The target is the bacterial twitching motility protein PilH.

Target sequence: MANLLIVEDSATDREYLLDMLRKAGHSTLVAASGGEGVEVARSQCPDLIFMDIVMEGGDGYLAIRALREDPATARIPVVVVSSKNQKADKMWAQLQGAKGYVVKPANAEVVLGYVDSLAGRPSP

Starting binder sequence: MTPEDLRAIAERSISFIERHGYEGARMVEPVIAFLEPRVKGDEELERLYRRMREISERWLRAAQ

The two are predicted to dock like this:
Amino acid sequence: MANLLIVEDSATDREYLLDMLRKAGHSTLVAASGGEGVEVARSQCPDLIFMDIVMEGGDGYLAIRALREDPATARIPVVVVSSKNQKADKMWAQLQGAKGYVVKPANAEVVLGYVDSLAGRPSP
Amino acid sequence: MTPEDLRAIAERSISFIERHGYEGARMVEPVIAFLEPRVKGDEELERLYRRMREISERWLRAAQ
């Protein structure tokens, strides 16, 4: 089964993504911080992570690093979610290992496109 | 990628190191590699790049 982890400390932004993904028929997991996101990823092994990189109390890029350093989670693709939309922001994310970038407010076609291209194929 | 884009990447990296210290310095290593061949011939970019490297190296040494 395809499981999608949403790491976002804003309840409004989190609910928006959750609703979009559930309406598309996906299972969803949530975390409100980078640290919680890493713990959920280790225990639940999601197929794809949407990571808000600007969160109070932590930076999502530190979480991306932690995920990539642990063999249990290193293969899980991470798509950055951010209000920043400049070329430098996207390149910086790519250099940190992100496999995609979603500019807020999140566009459903973009988000679902990443799910289709990056989430593992679910077993029949 | 324009010189303005490269400057923004370097400035973001410096801010990241200042915020996160040692962990920040470790995370900008791929950015240092990316910028190195791209700042040549631009004095302002080269200066900013050297500042980024110096700050990063200071943190990495302090952790030993």

All structures here are model-generated and all binding effects are predicted from them, with nothing measured.

## Variant 1: positions 23 and 26

Editing the binder's Glu23 to Arg and Arg26 to Glu is predicted to be beneficial. On the binder's second helix, Arg26 originally forms a salt bridge with target Glu69 while lying against the like-charged target Arg65, and Glu23 only grazes the target. Arg23 now takes over the bridge. Charge conflicts remain, with Arg23 near target Arg65 and Glu26 near target Glu69, so the swap may simply suit the geometry better. Neither edit can be credited alone, and both carry forward as the current lead.

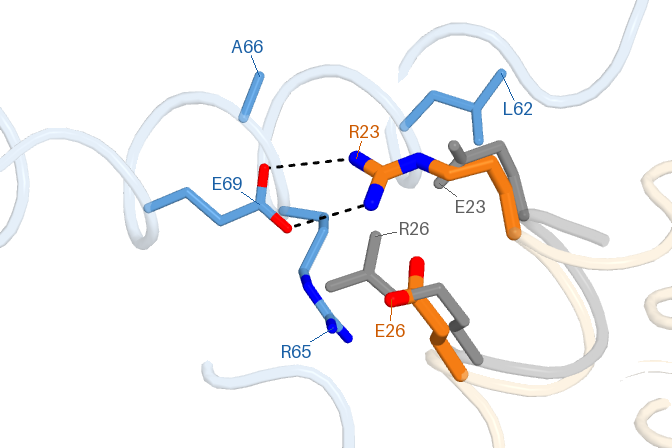
Glu23 to Arg and Arg26 to Glu are shown near target Leu62, Arg65, Ala66 and Glu69, with old side chains gray, new ones orange and target residues blue. Each close-up shows one of several predicted models, with close polar atoms joined by dashes; the text counts only contacts that most of the models share.

## Variant 2: positions 9 and 30

With Ile9 to Trp and Pro30 to Thr, computed binding goes down sharply. In the current lead, Ile9 on the first helix rests against target Ala88 and Met91, while Pro30 on the second just brushes target Leu95. The variant cannot be placed on the target with confidence, so its contacts are unknown. Tryptophan may be too bulky, or replacing proline may reshape the helix.

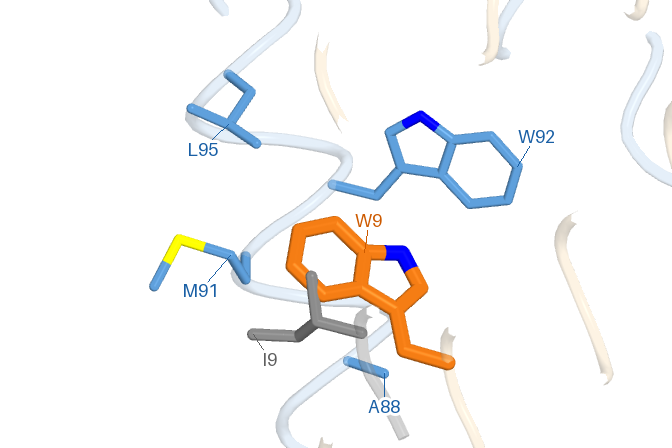
Ile9 to Trp is shown with target Ala88, Met91, Trp92 and Leu95.

## Variant 3: position 12

Arg12 to Tyr makes predicted binding stronger. On the first helix, Arg12 lies against target Trp92 and pairs with target Asp89, but also sits near the positive target Lys84. Tyrosine keeps the tryptophan contact and gives up both charge interactions. An aromatic neighbor for the indole ring, together with relief from repulsion, seems to be worth more than the salt bridge. Tyr12 joins the current lead.

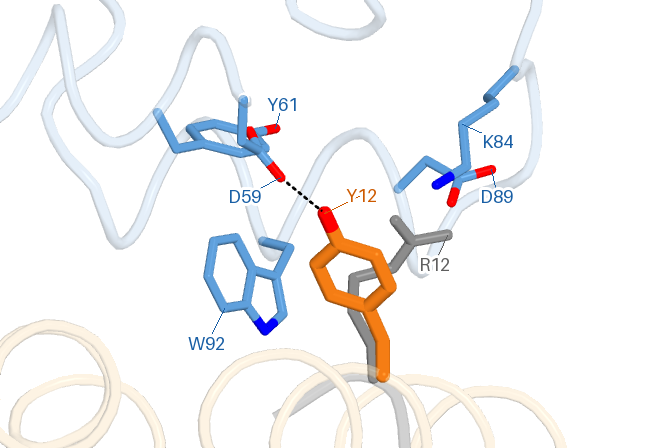
Arg12 to Tyr is shown with target Tyr61, Lys84, Asp89 and Trp92.

## Variant 4: positions 13 and 28

Ser13 to Asn with Val28 to Ala is much less likely to bind, by the model. Ser13 on the first helix hydrogen-bonds to target Trp92, whereas the larger asparagine only leans on it. On the second helix, Val28's faint contact with the same tryptophan disappears. The missing hydrogen bond is a plausible cause, though the alanine could contribute. Both edits are dropped.

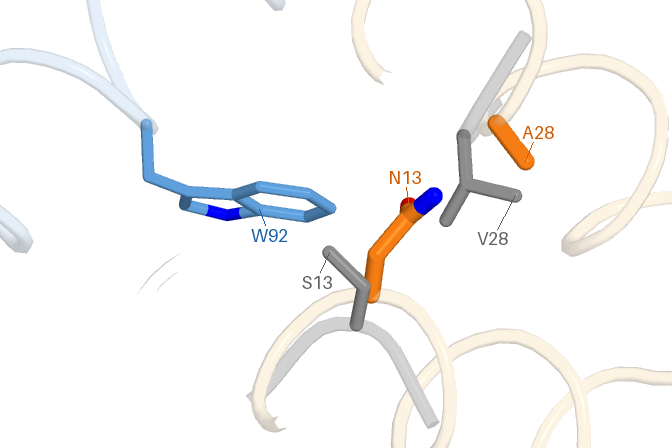
Ser13 to Asn and Val28 to Ala are shown with target Trp92.

## Variant 5: position 1

Met1 to Arg is predicted to be strongly deleterious. From the binder's N-terminal loop, methionine lies against target Lys87 and Met91. Arginine retains only Met91, and binder Asp5 moves against the lysine instead. A positive side chain is probably a poor substitute for a flexible, nonpolar one beside that lysine. Met1 stays.

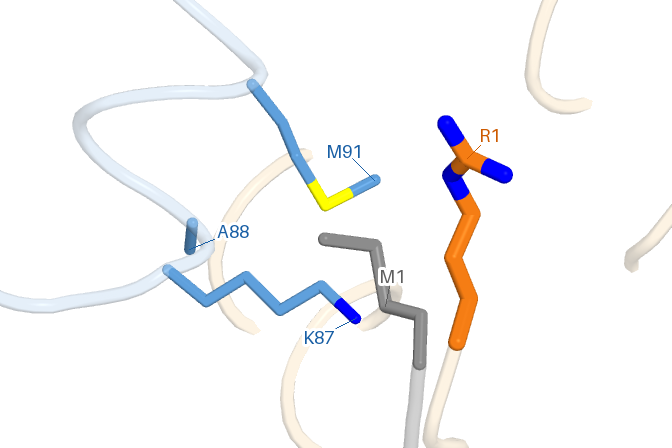
Met1 to Arg is shown with target Lys87, Ala88 and Met91.

## Variant 6: positions 1 and 16

Predicted binding is weaker after Met1 to Leu and Phe16 to Tyr. Leucine, like arginine, keeps target Met91 but loses target Lys87. On the first helix, Phe16 contacts target Tyr61 and Trp92. Tyrosine gains a hydrogen bond to target Asp59 but leaves Tyr61, and binder His20 shifts from target Leu62 to Asp59. The new polar contact apparently cannot offset the lost packing, although either edit could be responsible. Neither is kept.

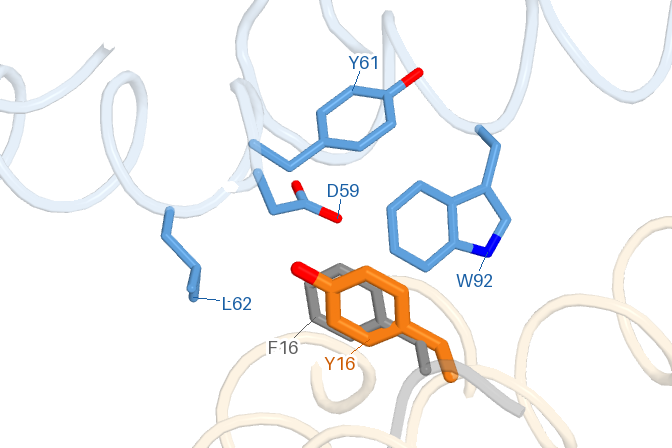
Phe16 to Tyr is shown with target Asp59, Tyr61, Leu62 and Trp92.

## Variant 7: positions 9 and 19

Computed binding goes down with Ile9 to Leu and Arg19 to Lys. Leucine meets target Trp92 instead of isoleucine's partners, target Ala88 and Met91. Position 19, also on the first helix, makes no lasting target contact with either residue. That points to position 9 without proving it, and suggests that branching matters even between side chains of equal size. The current lead stands.

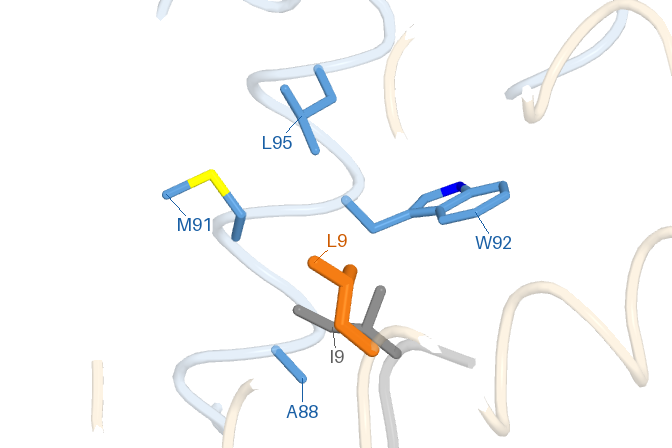
Ile9 to Leu is shown with target Ala88, Met91, Trp92 and Leu95.

## Variant 8: position 26

Glu26 to Asp is predicted to be neutral. In the model of the current lead, Glu26 forms a salt bridge with target Arg65. The shorter aspartate preserves it, while sitting near the like-charged target Glu69. Either acid seems to serve, and Glu26 is retained.

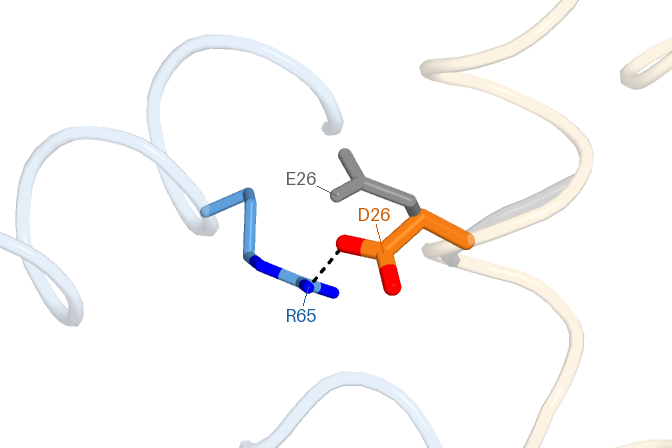
Glu26 to Asp is shown with target Arg65.

## Variant 9: position 31

Val31 to Met leaves computed binding about the same. On the second helix, valine sits against target Trp92 and Leu95. Methionine keeps both and reaches target Gln96, while binder Glu26 loses its bridge to target Arg65. The gain and loss may cancel, or both may be minor. There appears to be room for a longer nonpolar side chain, but Val31 stays.

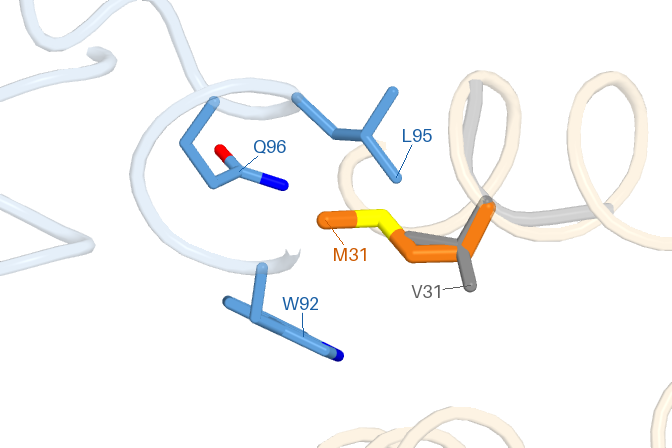
Val31 to Met is shown with target Trp92, Leu95 and Gln96.

## Variant 10: position 16

With Phe16 to Trp, predicted binding is much weaker. Tryptophan keeps target Tyr61 and Trp92 and adds target Leu62, so its own contacts do not explain the drop. Elsewhere, binder Met27 loses target Arg65, and binder Glu26 trades its salt bridge to that arginine for a backbone hydrogen bond. The larger ring may displace the second helix. Phe16 remains.

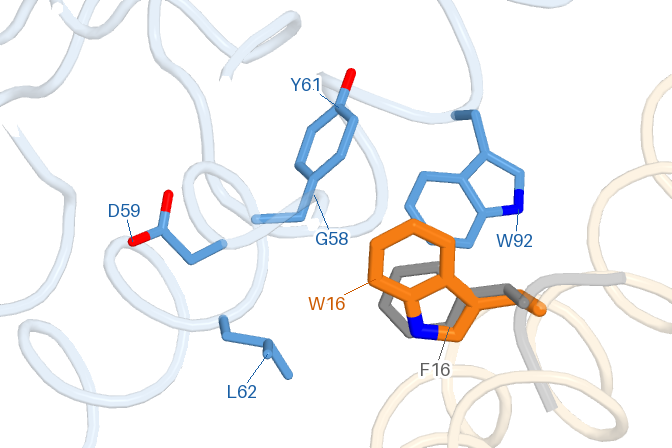
Phe16 to Trp is shown with target Asp59, Tyr61, Leu62 and Trp92.

## Variant 11: position 27

Met27 to His makes the design far less likely to bind, by the model. Met27, on the second helix, nestles against target Tyr61, Leu62 and Arg65, with a backbone hydrogen bond to target Gln96. Histidine keeps all of these, packs against Gln96 too and hydrogen-bonds to the backbone of Tyr61. However, binder Arg23 loses its bridge to target Glu69. A rigid, polar ring may fit this largely nonpolar spot poorly despite the added contacts. The edit is discarded.

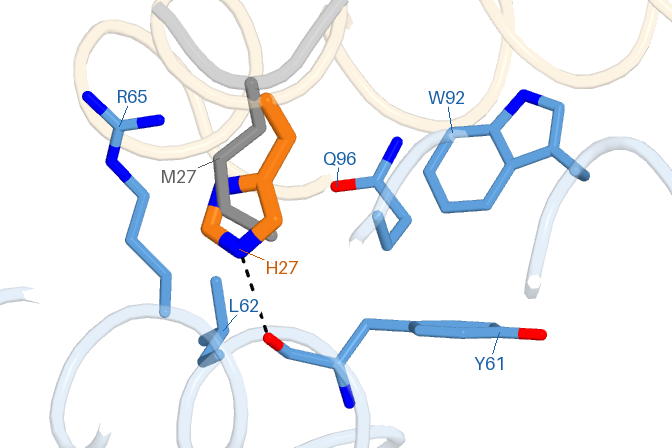
Met27 to His is shown with target Tyr61, Leu62, Arg65 and Gln96.

## Variant 12: positions 9 and 23

Ile9 to Val together with Arg23 to Asn is predicted to be deleterious. The shorter valine holds target Ala88 but no longer reaches target Met91. The uncharged asparagine gives up the salt bridge to target Glu69 and only skims target Leu62 and Arg65. Either loss could account for the result, and the current lead is unchanged.

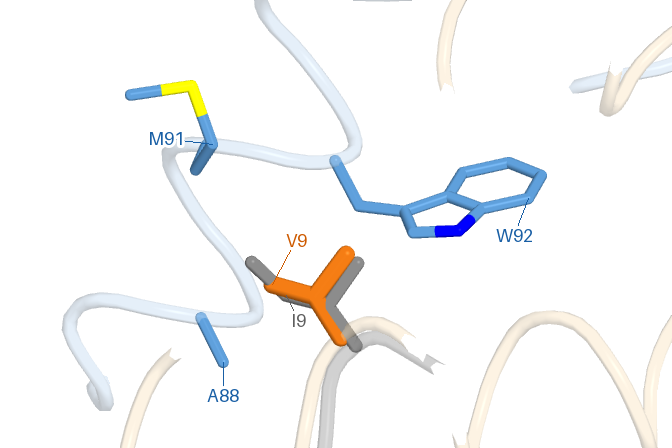
Ile9 to Val is shown with target Ala88, Met91 and Trp92.

## Variant 13: position 27

For Met27 to Leu, computed binding goes down. Leucine has the same target partners as methionine, including the backbone hydrogen bond to Gln96, though binder Glu26 loses its bridge to target Arg65. Variant 9 loses that bridge with no predicted net cost, so the contacts explain little. Methionine's unbranched chain may simply fit more closely, and it is kept.

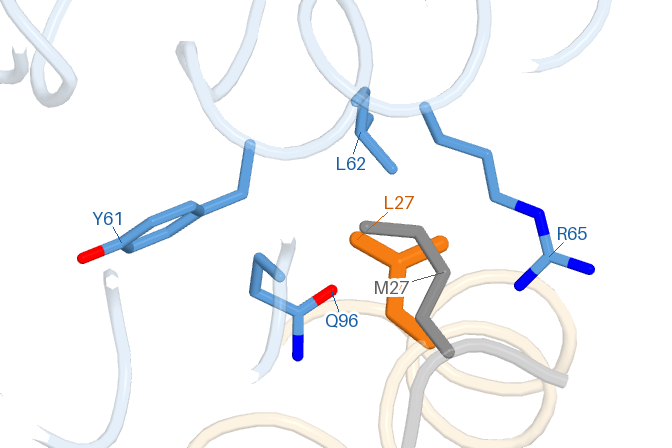
Met27 to Leu is shown with target Tyr61, Leu62, Arg65 and Gln96.

## Variant 14: positions 12 and 27

Predicted binding is far weaker with Tyr12 to Arg and Met27 to Val. Arg12 restores both the bridge to target Asp89 and the repulsion from target Lys84. Valine keeps methionine's partners and adds target Trp92, but binder Arg23 and Glu26 both lose their salt bridges. Variant 3 suggests that reverting position 12 carries part of the cost, and a short, branched residue at 27 may add to it. Neither edit carries forward.

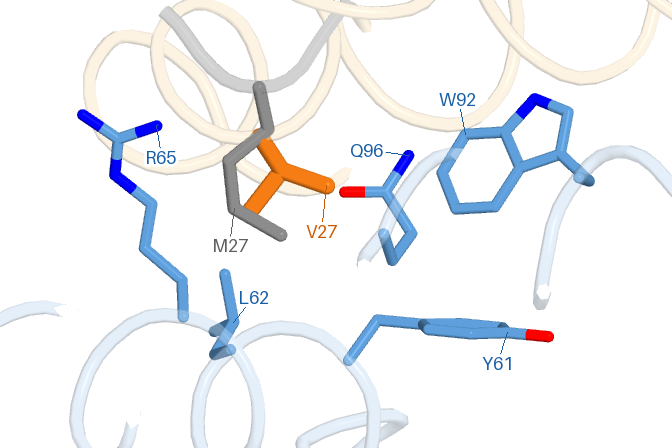
Met27 to Val is shown with target Tyr61, Leu62, Arg65, Trp92 and Gln96.

## Variant 15: positions 13 and 30

The pair Ser13 to Ala and Pro30 to Asp is predicted to be highly deleterious. Alanine touches target Trp92 but has no hydroxyl to hydrogen-bond with it, and aspartate loses proline's light contact with target Leu95. Binder Ile9 also shifts from target Ala88 to Leu95. As in variant 4, a large drop accompanies loss of the serine's hydrogen bond, but again a second edit clouds the cause. Both are set aside.

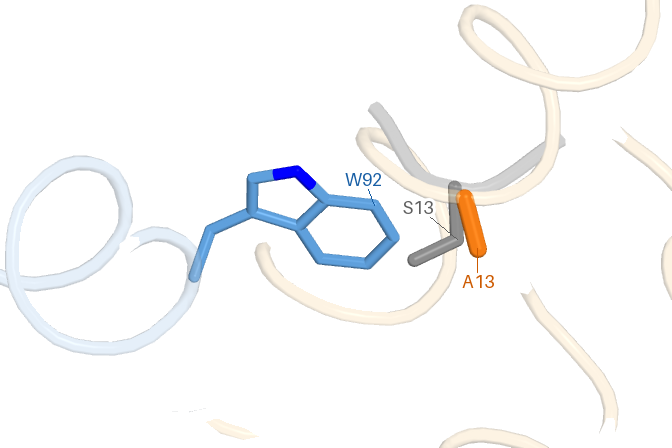
Ser13 to Ala is shown with target Trp92.

## Variant 16: position 34

After Phe34 to Pro, computed binding goes down steeply. Phenylalanine on the second helix covers target Met91 and Leu95, whereas proline scarcely reaches Leu95. Proline also lacks the backbone NH that helical hydrogen bonding needs, so a distorted helix may compound the lost packing. A new salt bridge from binder Asp5 to target Lys87 does not rescue the variant, and Phe34 stays.

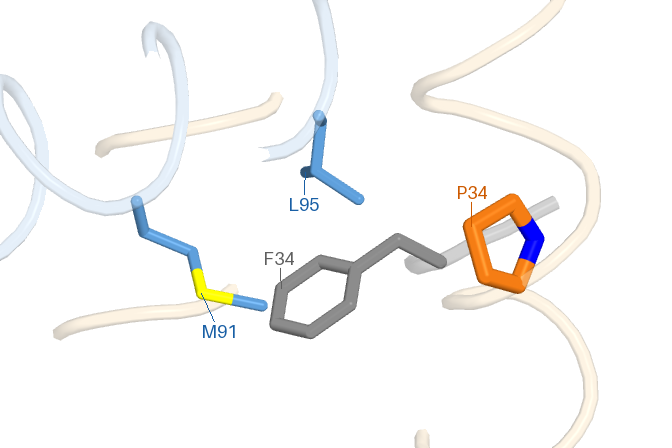
Phe34 to Pro is shown with target Met91 and Leu95.

## The resulting design

The best design overall is variant 3, which combines Arg12 to Tyr, Glu23 to Arg and Arg26 to Glu. Its interface is modelled with confidence, and its predicted binding is much stronger than that of the starting binder.

Final binder sequence: MTPEDLRAIAEYSISFIERHGYRGAEMVEPVIAFLEPRVKGDEELERLYRRMREISERWLRAAQ

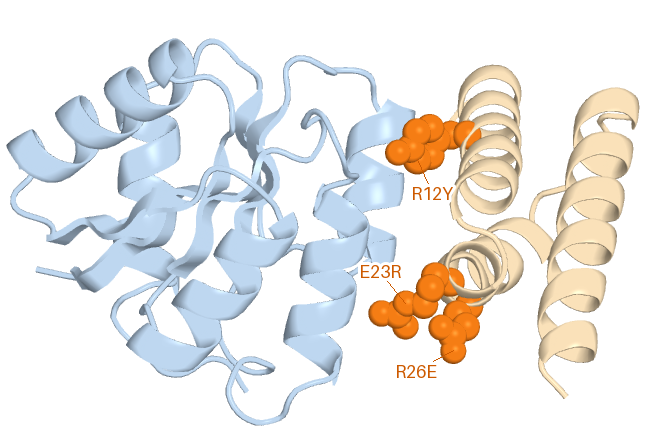
The whole final complex is shown with the target pale blue, the binder pale orange and the side chains that differ from the start as orange spheres.

## What PilH wants from a binder

The predictions favor close, mostly nonpolar packing over the target's Tyr61, Leu62, Ala88, Met91, Trp92 and Leu95. Target Trp92 is the hub, met by binder Tyr12, Phe16 and Val31 and hydrogen-bonded by Ser13. Position 12 prefers tyrosine to arginine, position 16 does best with phenylalanine, and position 31 accepts valine or methionine. Binder Met27 suits the patch around target Tyr61 and Leu62, while Met1, Ile9 and Phe34 gather around target Met91. The support for Ile9 and Ser13 comes only from paired edits.

At the charged edge, the predictions favor arginine at binder position 23 facing target Glu69, combined with either acid at 26 facing target Arg65. They disfavor arginine at 1 or 12, near the target's lysines, as well as tryptophan at 16, histidine or leucine at 27, and proline at 34. Added contacts alone are a poor guide here, since several variants gain them while predicted binding weakens.